# Reshaping a nanobody interface on the UPF0235 protein TVD_06975

The starting nanobody sat against the strands of its target, the gammaproteobacterial UPF0235 protein TVD_06975, using all three CDRs and part of its framework.

Target sequence: MGRLKVKVAPGSKRNAIGGWMGDTLKLKVQAPPEKGRANAAVIELLAAELGCSKSAVQVVAGATSRSKTVVVEGWSEAELHRALSS

Starting nanobody: EVQLVESGGRLVRTGGSLRLSCAASGSTSSIRFTGWFRQAPGKEREVVALISNRSGSTWHADFVKGRFTISRDNAKNTVYLQMNSLKPEDTAVYYCAAYAYDGTEQYWGQGTQVTVSS

Numbering runs sequentially along each chain, not by an antibody scheme. Nanobody Phe37, Leu50 and Tyr99 gathered around target Val60. CDR1 lay against the target's Met1, Ser55 and Gln58, while CDR2 reached its Met1, Arg3, Val71 and Glu73. All structures and outcomes here are computed predictions, untested by experiment.

## Leu50Phe

Leu50 in CDR2 rested on target Met1, Val60 and Val71. With Leu50Phe, predicted affinity fell relative to the starting design. No reliable binding pose emerged; the ring may have been too bulky for this hydrophobic patch.

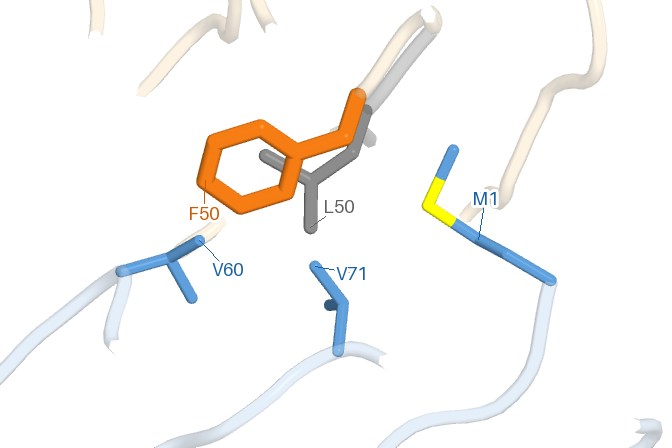
Leu50Phe beside target Met1, Val60 and Val71, with the old side chain gray, the new one orange and target residues blue. In every panel, a dashed line is a polar contact in that particular model; only those that persist from model to model count as bonds in the text.

## Arg54Gln/Ser55His/Gly103Tyr

Nanobody Ser55 hydrogen-bonded to target Glu73, while Arg54 grazed target Ser55 and Glu73, and Gly103 grazed target Gln58. Introducing these substitutions left modelled binding about steady. Gln54 made no lasting contact, His55 leaned on Glu73, and Tyr103 reached target Ile43, so gains and losses may have cancelled.

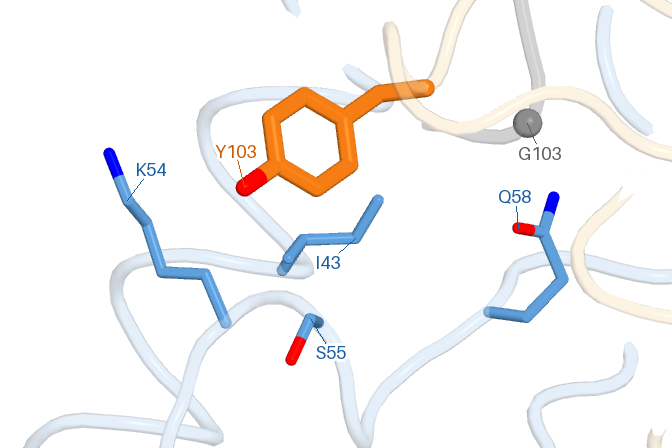
Gly103Tyr with target Ile43, Lys54, Ser55 and Gln58.

## Ile51Met/Thr58Tyr/Trp59Ile

Trp59 covered target Met1 and Arg3, while Ile51 and Thr58 only brushed Met1. This mutant's engagement likely remained steady. Ile59 kept both partners and added target Gly2 and Val71, and nanobody Arg32 gained a salt bridge to target Glu73. However, Leu50 lost Val71 and nanobody Ser55 lost its hydrogen bond, perhaps offsetting the gains.

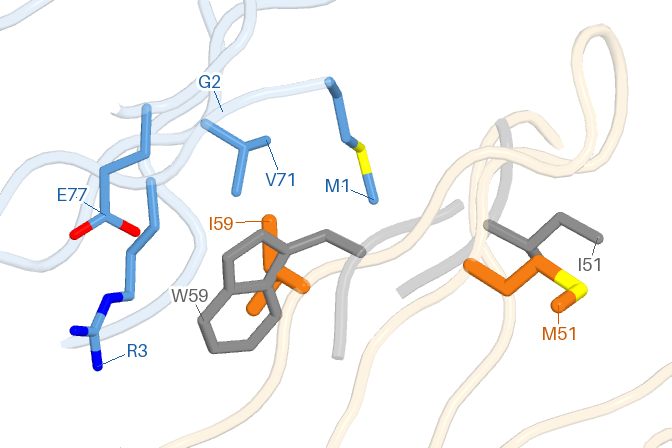
Trp59Ile and Ile51Met with target Met1, Gly2, Arg3 and Val71.

## Arg32Asp/Ala100Leu/Gly103Pro

Arg32 hydrogen-bonded to the target's Gln58 and Ser55 backbone; Ala100 and Gly103 made little or no contact. Predicted affinity was lower than for the start, and the mutant could not be placed confidently. Losing the arginine's reach or reversing its charge might be responsible, but the substitutions were not separated.

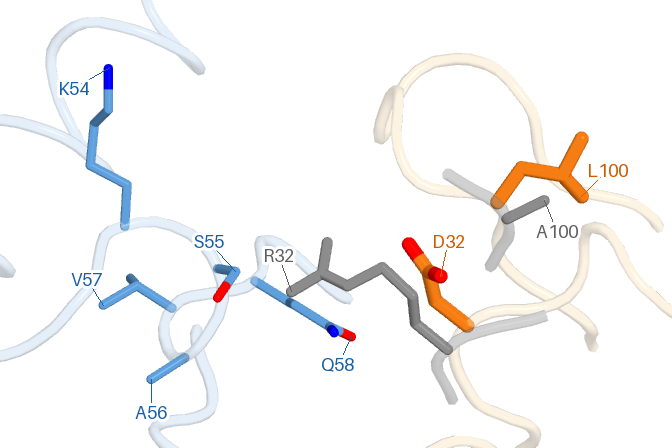
Arg32Asp and Ala100Leu with target Lys54 through Gln58.

## Ala100Leu

Ala100 in CDR3 had no stable target contact. With Ala100Leu alone, predicted affinity stayed level. The leucine found no partner either, suggesting that the preceding loss involved the other substitutions.

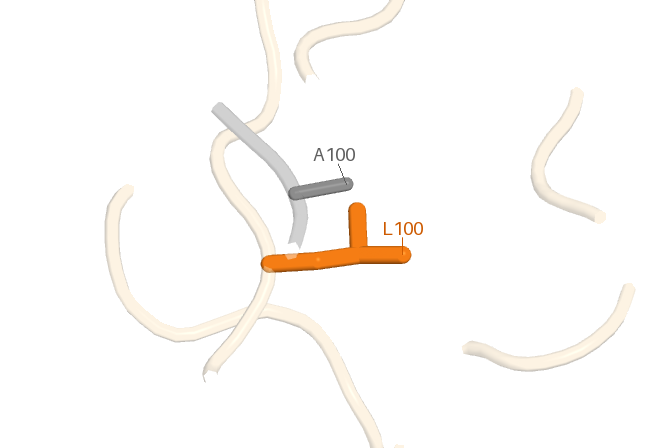
Ala100Leu, with no target residue near enough to draw.

## Phe33Asn/Trp59Glu

Both aromatics lay on target Met1, with Phe33 also touching target Gln58 and Trp59 target Arg3. Replacing them gave looser predicted binding and no convincing pose. Two polar side chains probably provided poor cover for the methionine.

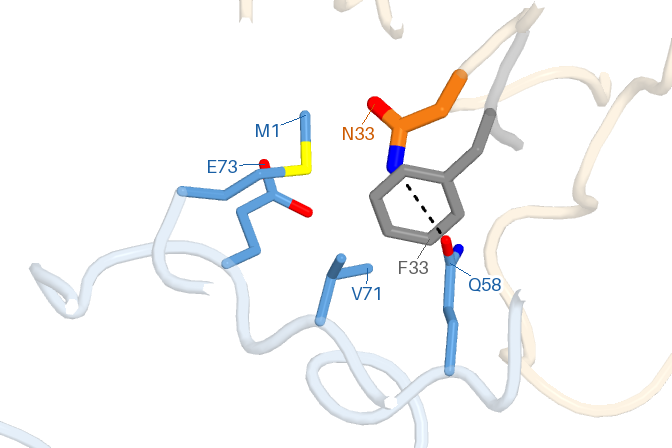
Phe33Asn with target Met1, Gln58, Val71 and Glu73.

## Phe33Arg/Arg54Tyr

Phe33 sat against target Met1 and Gln58, whereas Arg54 was peripheral. Engagement likely faded in this mutant. Without a dependable pose the cause is uncertain, though position 33 had again lost its hydrophobic side chain.

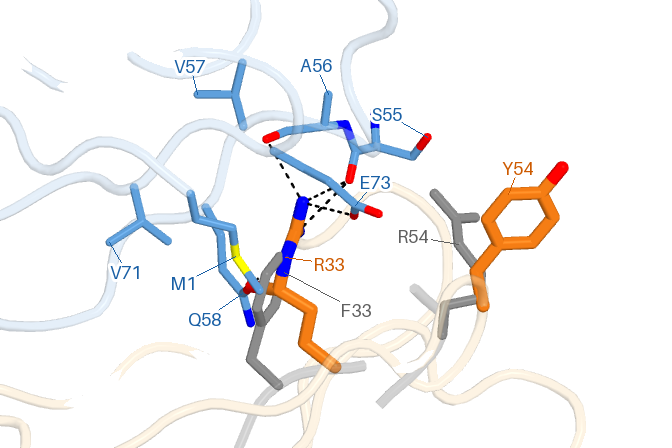
Phe33Arg/Arg54Tyr with target Met1, Ser55, Gln58 and Glu73.

## Arg32Asn/Ser55Arg/Ala100Leu

Arg32 bonded to target Ser55 and Gln58, nanobody Ser55 bonded to target Glu73, and Ala100 had no partner. Predicted affinity was higher, and this became the best design so far.

Asn32 kept the bond to the target Ser55 backbone, while Gln58 now bonded to the Leu100 backbone. Arg55 lay against Glu73, and nanobody Ser57 switched its hydrogen bond from the target Met1 backbone to that glutamate. Positive charge near the acid and a better seated CDR3 may have helped, but no single substitution can take the credit.

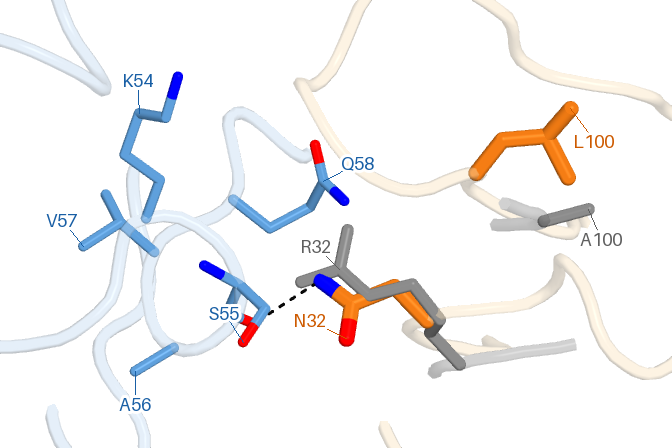
Arg32Asn and Ala100Leu with target Lys54 through Gln58.

## Leu50Phe/Arg54Lys

Leu50 now touched target Val60 and Val71, and Arg54 skimmed target Ser55, Ala56 and Glu73. Computed affinity fell relative to the best design so far. Lys54 made no steady contact, and Phe50 met target Met1 and Val60 but lost Val71. Both Phe50 mutants thus suggested that branched leucine fits these valines better than a flat ring.

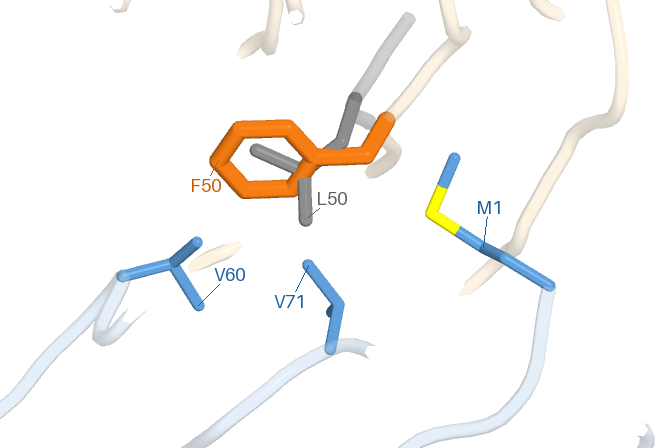
Leu50Phe with target Met1, Val60 and Val71.

## Phe33Leu/Tyr99Phe

Phe33 contacted target Met1, Gln58 and Val71; Tyr99 lay across target Gln58 and Val60 and hydrogen-bonded to the latter's backbone. Together the substitutions gave tighter predicted binding and were carried forward.

Leu33 retained Met1 and Gln58, and Phe99 kept the ring's packing without the bond to Val60. Nanobody Asn32 gained a bond to Gln58, and Leu50 regained Met1. Trimming both side chains while keeping them hydrophobic may have let their neighbours settle closer.

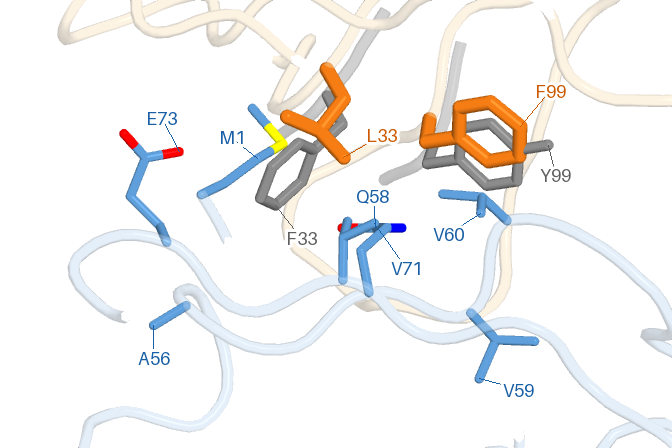
Phe33Leu/Tyr99Phe with target Met1, Gln58, Val60 and Val71.

## Gly103Pro

Gly103 only grazed target Ile43 and Gln58. With proline there, engagement likely intensified, and the substitution was kept. Pro103 nestled against Ile43 on the target helix, although nanobody Asn32 lost its bond to Gln58. The ring plausibly added nonpolar contact while stiffening CDR3.

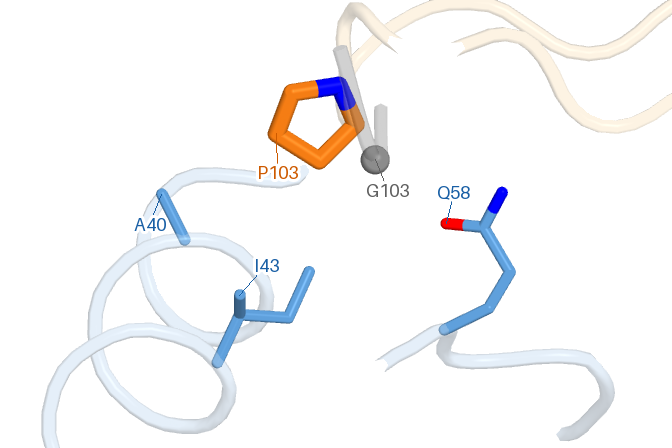
Gly103Pro with target Ala40, Ile43 and Gln58.

## Asn53Ser/Arg55Ser/Leu100Pro

Asn53 had no stable partner, Arg55 rested on target Glu73, and the Leu100 backbone bonded to target Gln58. Predicted affinity was similar, so the mutant was not adopted. Nanobody Ser55 bonded to Glu73 as Ser57 let go, and Pro100 preserved the backbone bond. Neither Arg55 nor the Leu100 side chain seemed essential.

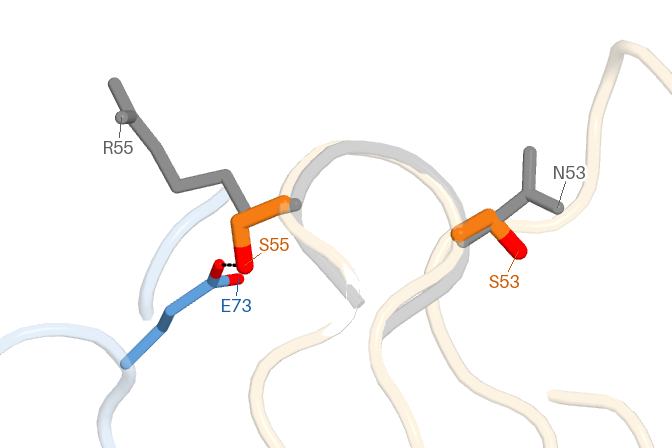
Arg55Ser and Asn53Ser with target Glu73.

## Asn32Arg/Leu33Tyr/Arg55Ser

Asn32 bonded to the target Ser55 backbone, Leu33 touched target Met1 and Gln58, and Arg55 touched target Glu73. Predicted affinity fell sharply. New hydrogen bonds formed, from Arg32 to Gln58 and from nanobody Tyr33 and Ser55 to Glu73. Yet Phe99 lost its packing against Gln58, and Tyr101 came off target Ser55. The larger CDR1 side chains may have displaced CDR3, a cost that polar contacts could not repay.

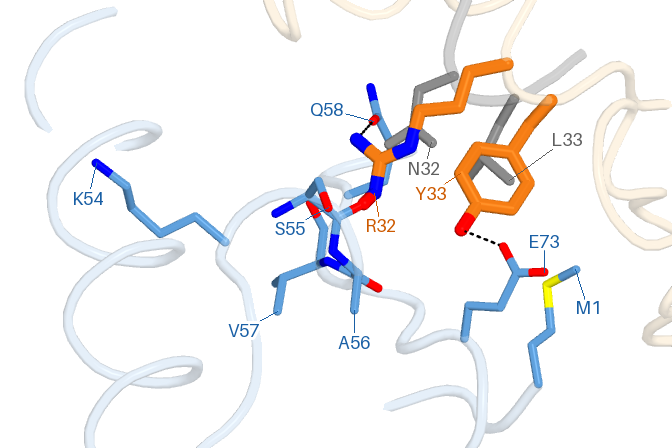
Leu33Tyr and Asn32Arg with target Met1, Ser55, Gln58 and Glu73.

## Arg54Ser

Arg54 by now had no persistent target contact. Introducing serine left modelled binding steady, and arginine stayed. Ser54 was equally unengaged, as expected at the rim of an interface.

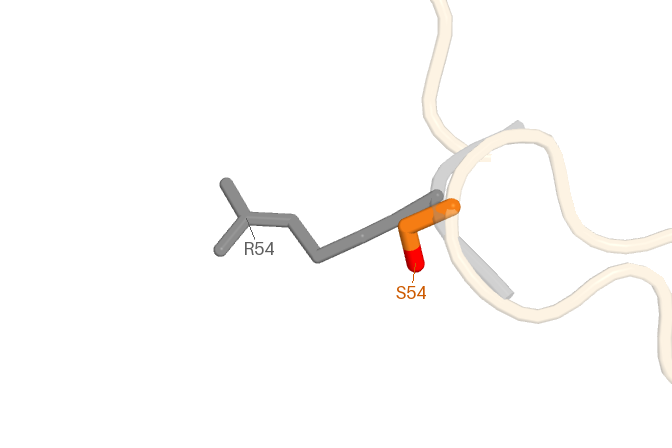
Arg54Ser, with no target residue close enough to show.

## Ser52Tyr/Pro103Tyr

Ser52 hydrogen-bonded to target Glu73, and Pro103 sat on target Ile43. This mutant's engagement likely faded a great deal. Tyr52 traded that bond for packing against target Met1, Ala56 and Glu73 and a bond to the Ala56 backbone, while Tyr103 touched target Ala40 and Ile43. The contacts alone do not explain the drop; crowding at 52 or loss of proline's rigidity might.

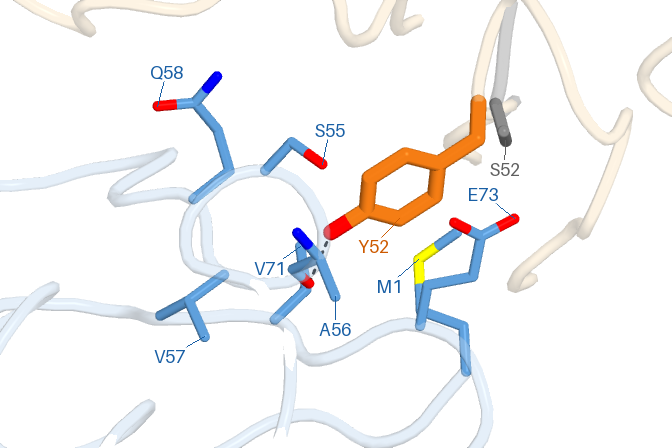
Ser52Tyr with target Met1, Ala56 and Glu73.

## Phe99Val

Phe99 spanned target Gln58 and Val60, its backbone bonding to Gln58. Predicted affinity was lower with valine, which scarcely reached target Val59 and Val60. Despite new contacts elsewhere, nanobody Asn32 lost its hydrogen bond and Leu50 lost target Met1 and Val71, suggesting that the ring helped seat the whole interface.

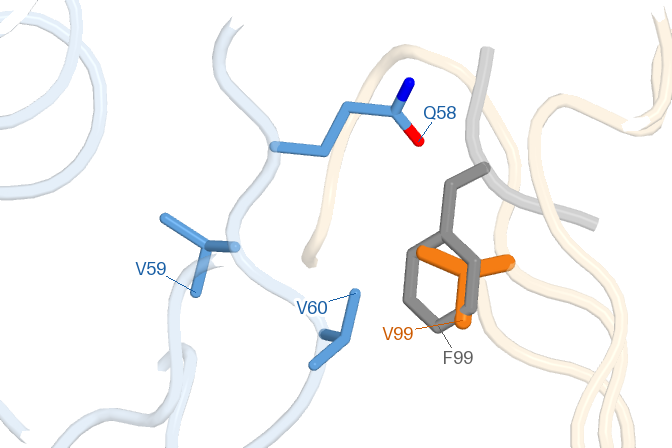
Phe99Val with target Gln58, Val59 and Val60.

## Asn53Ser

Asn53 made no lasting contact with the target. With Asn53Ser, predicted affinity stayed level, and the substitution was not kept. Serine also lacked a partner, which probably explains the indifference.

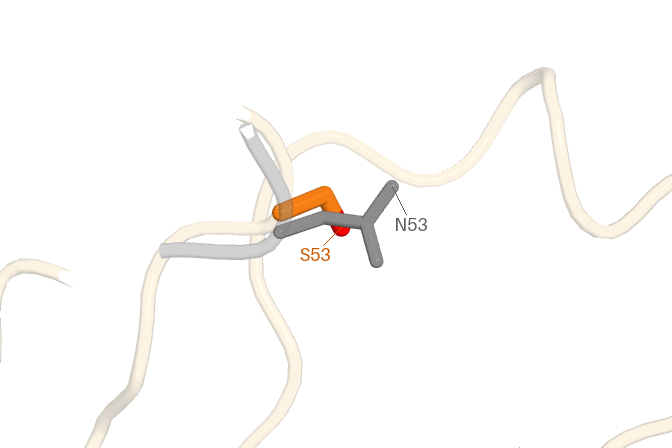
Asn53Ser, with no target residue within drawing distance.

## The final design and what the target favors

The best design overall was Arg32Asn/Phe33Leu/Ser55Arg/Tyr99Phe/Ala100Leu/Gly103Pro. It was predicted to bind far better than the start, with moderate confidence in the modelled interface.

Final nanobody: EVQLVESGGRLVRTGGSLRLSCAASGSTSSINLTGWFRQAPGKEREVVALISNRRGSTWHADFVKGRFTISRDNAKNTVYLQMNSLKPEDTAVYYCAAFLYDPTEQYWGQGTQVTVSS

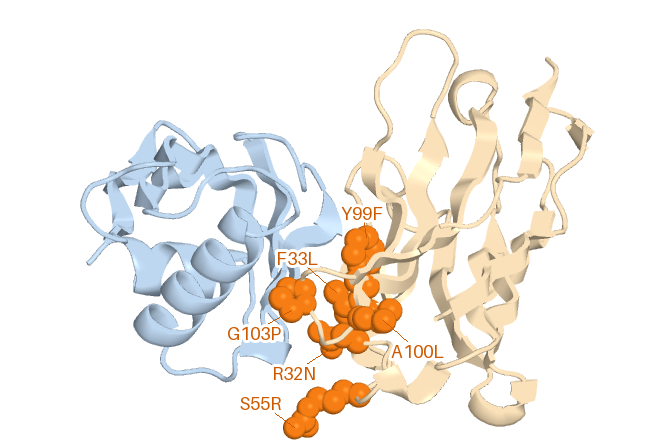
The final complex, with the target pale blue, the nanobody pale orange and side chains that differ from the start as orange spheres.

The predictions favor a closely fitted hydrophobic centre over target Met1, Gln58, Val60 and Val71: leucines at nanobody positions 33 and 50 and an aromatic ring at 99, beside the unchanged Phe37. On the flanks they favor proline at 103 against target Ile43 and a hydrophobic residue at 59. Compact polar residues suit the edge, with Asn32 on the target Ser55 backbone and Ser52 and Ser57 on target Glu73. Nanobody positions 53, 54, 55 and 100 appear tolerant.

The predictions argue against phenylalanine at 50 and valine at 99. Less certainly, since these came in combinations, they disfavor polar or charged residues at 33, acids at 32 or 59, and bulk at 52. Extra hydrogen bonds appear to be a poor trade when they disturb the central packing.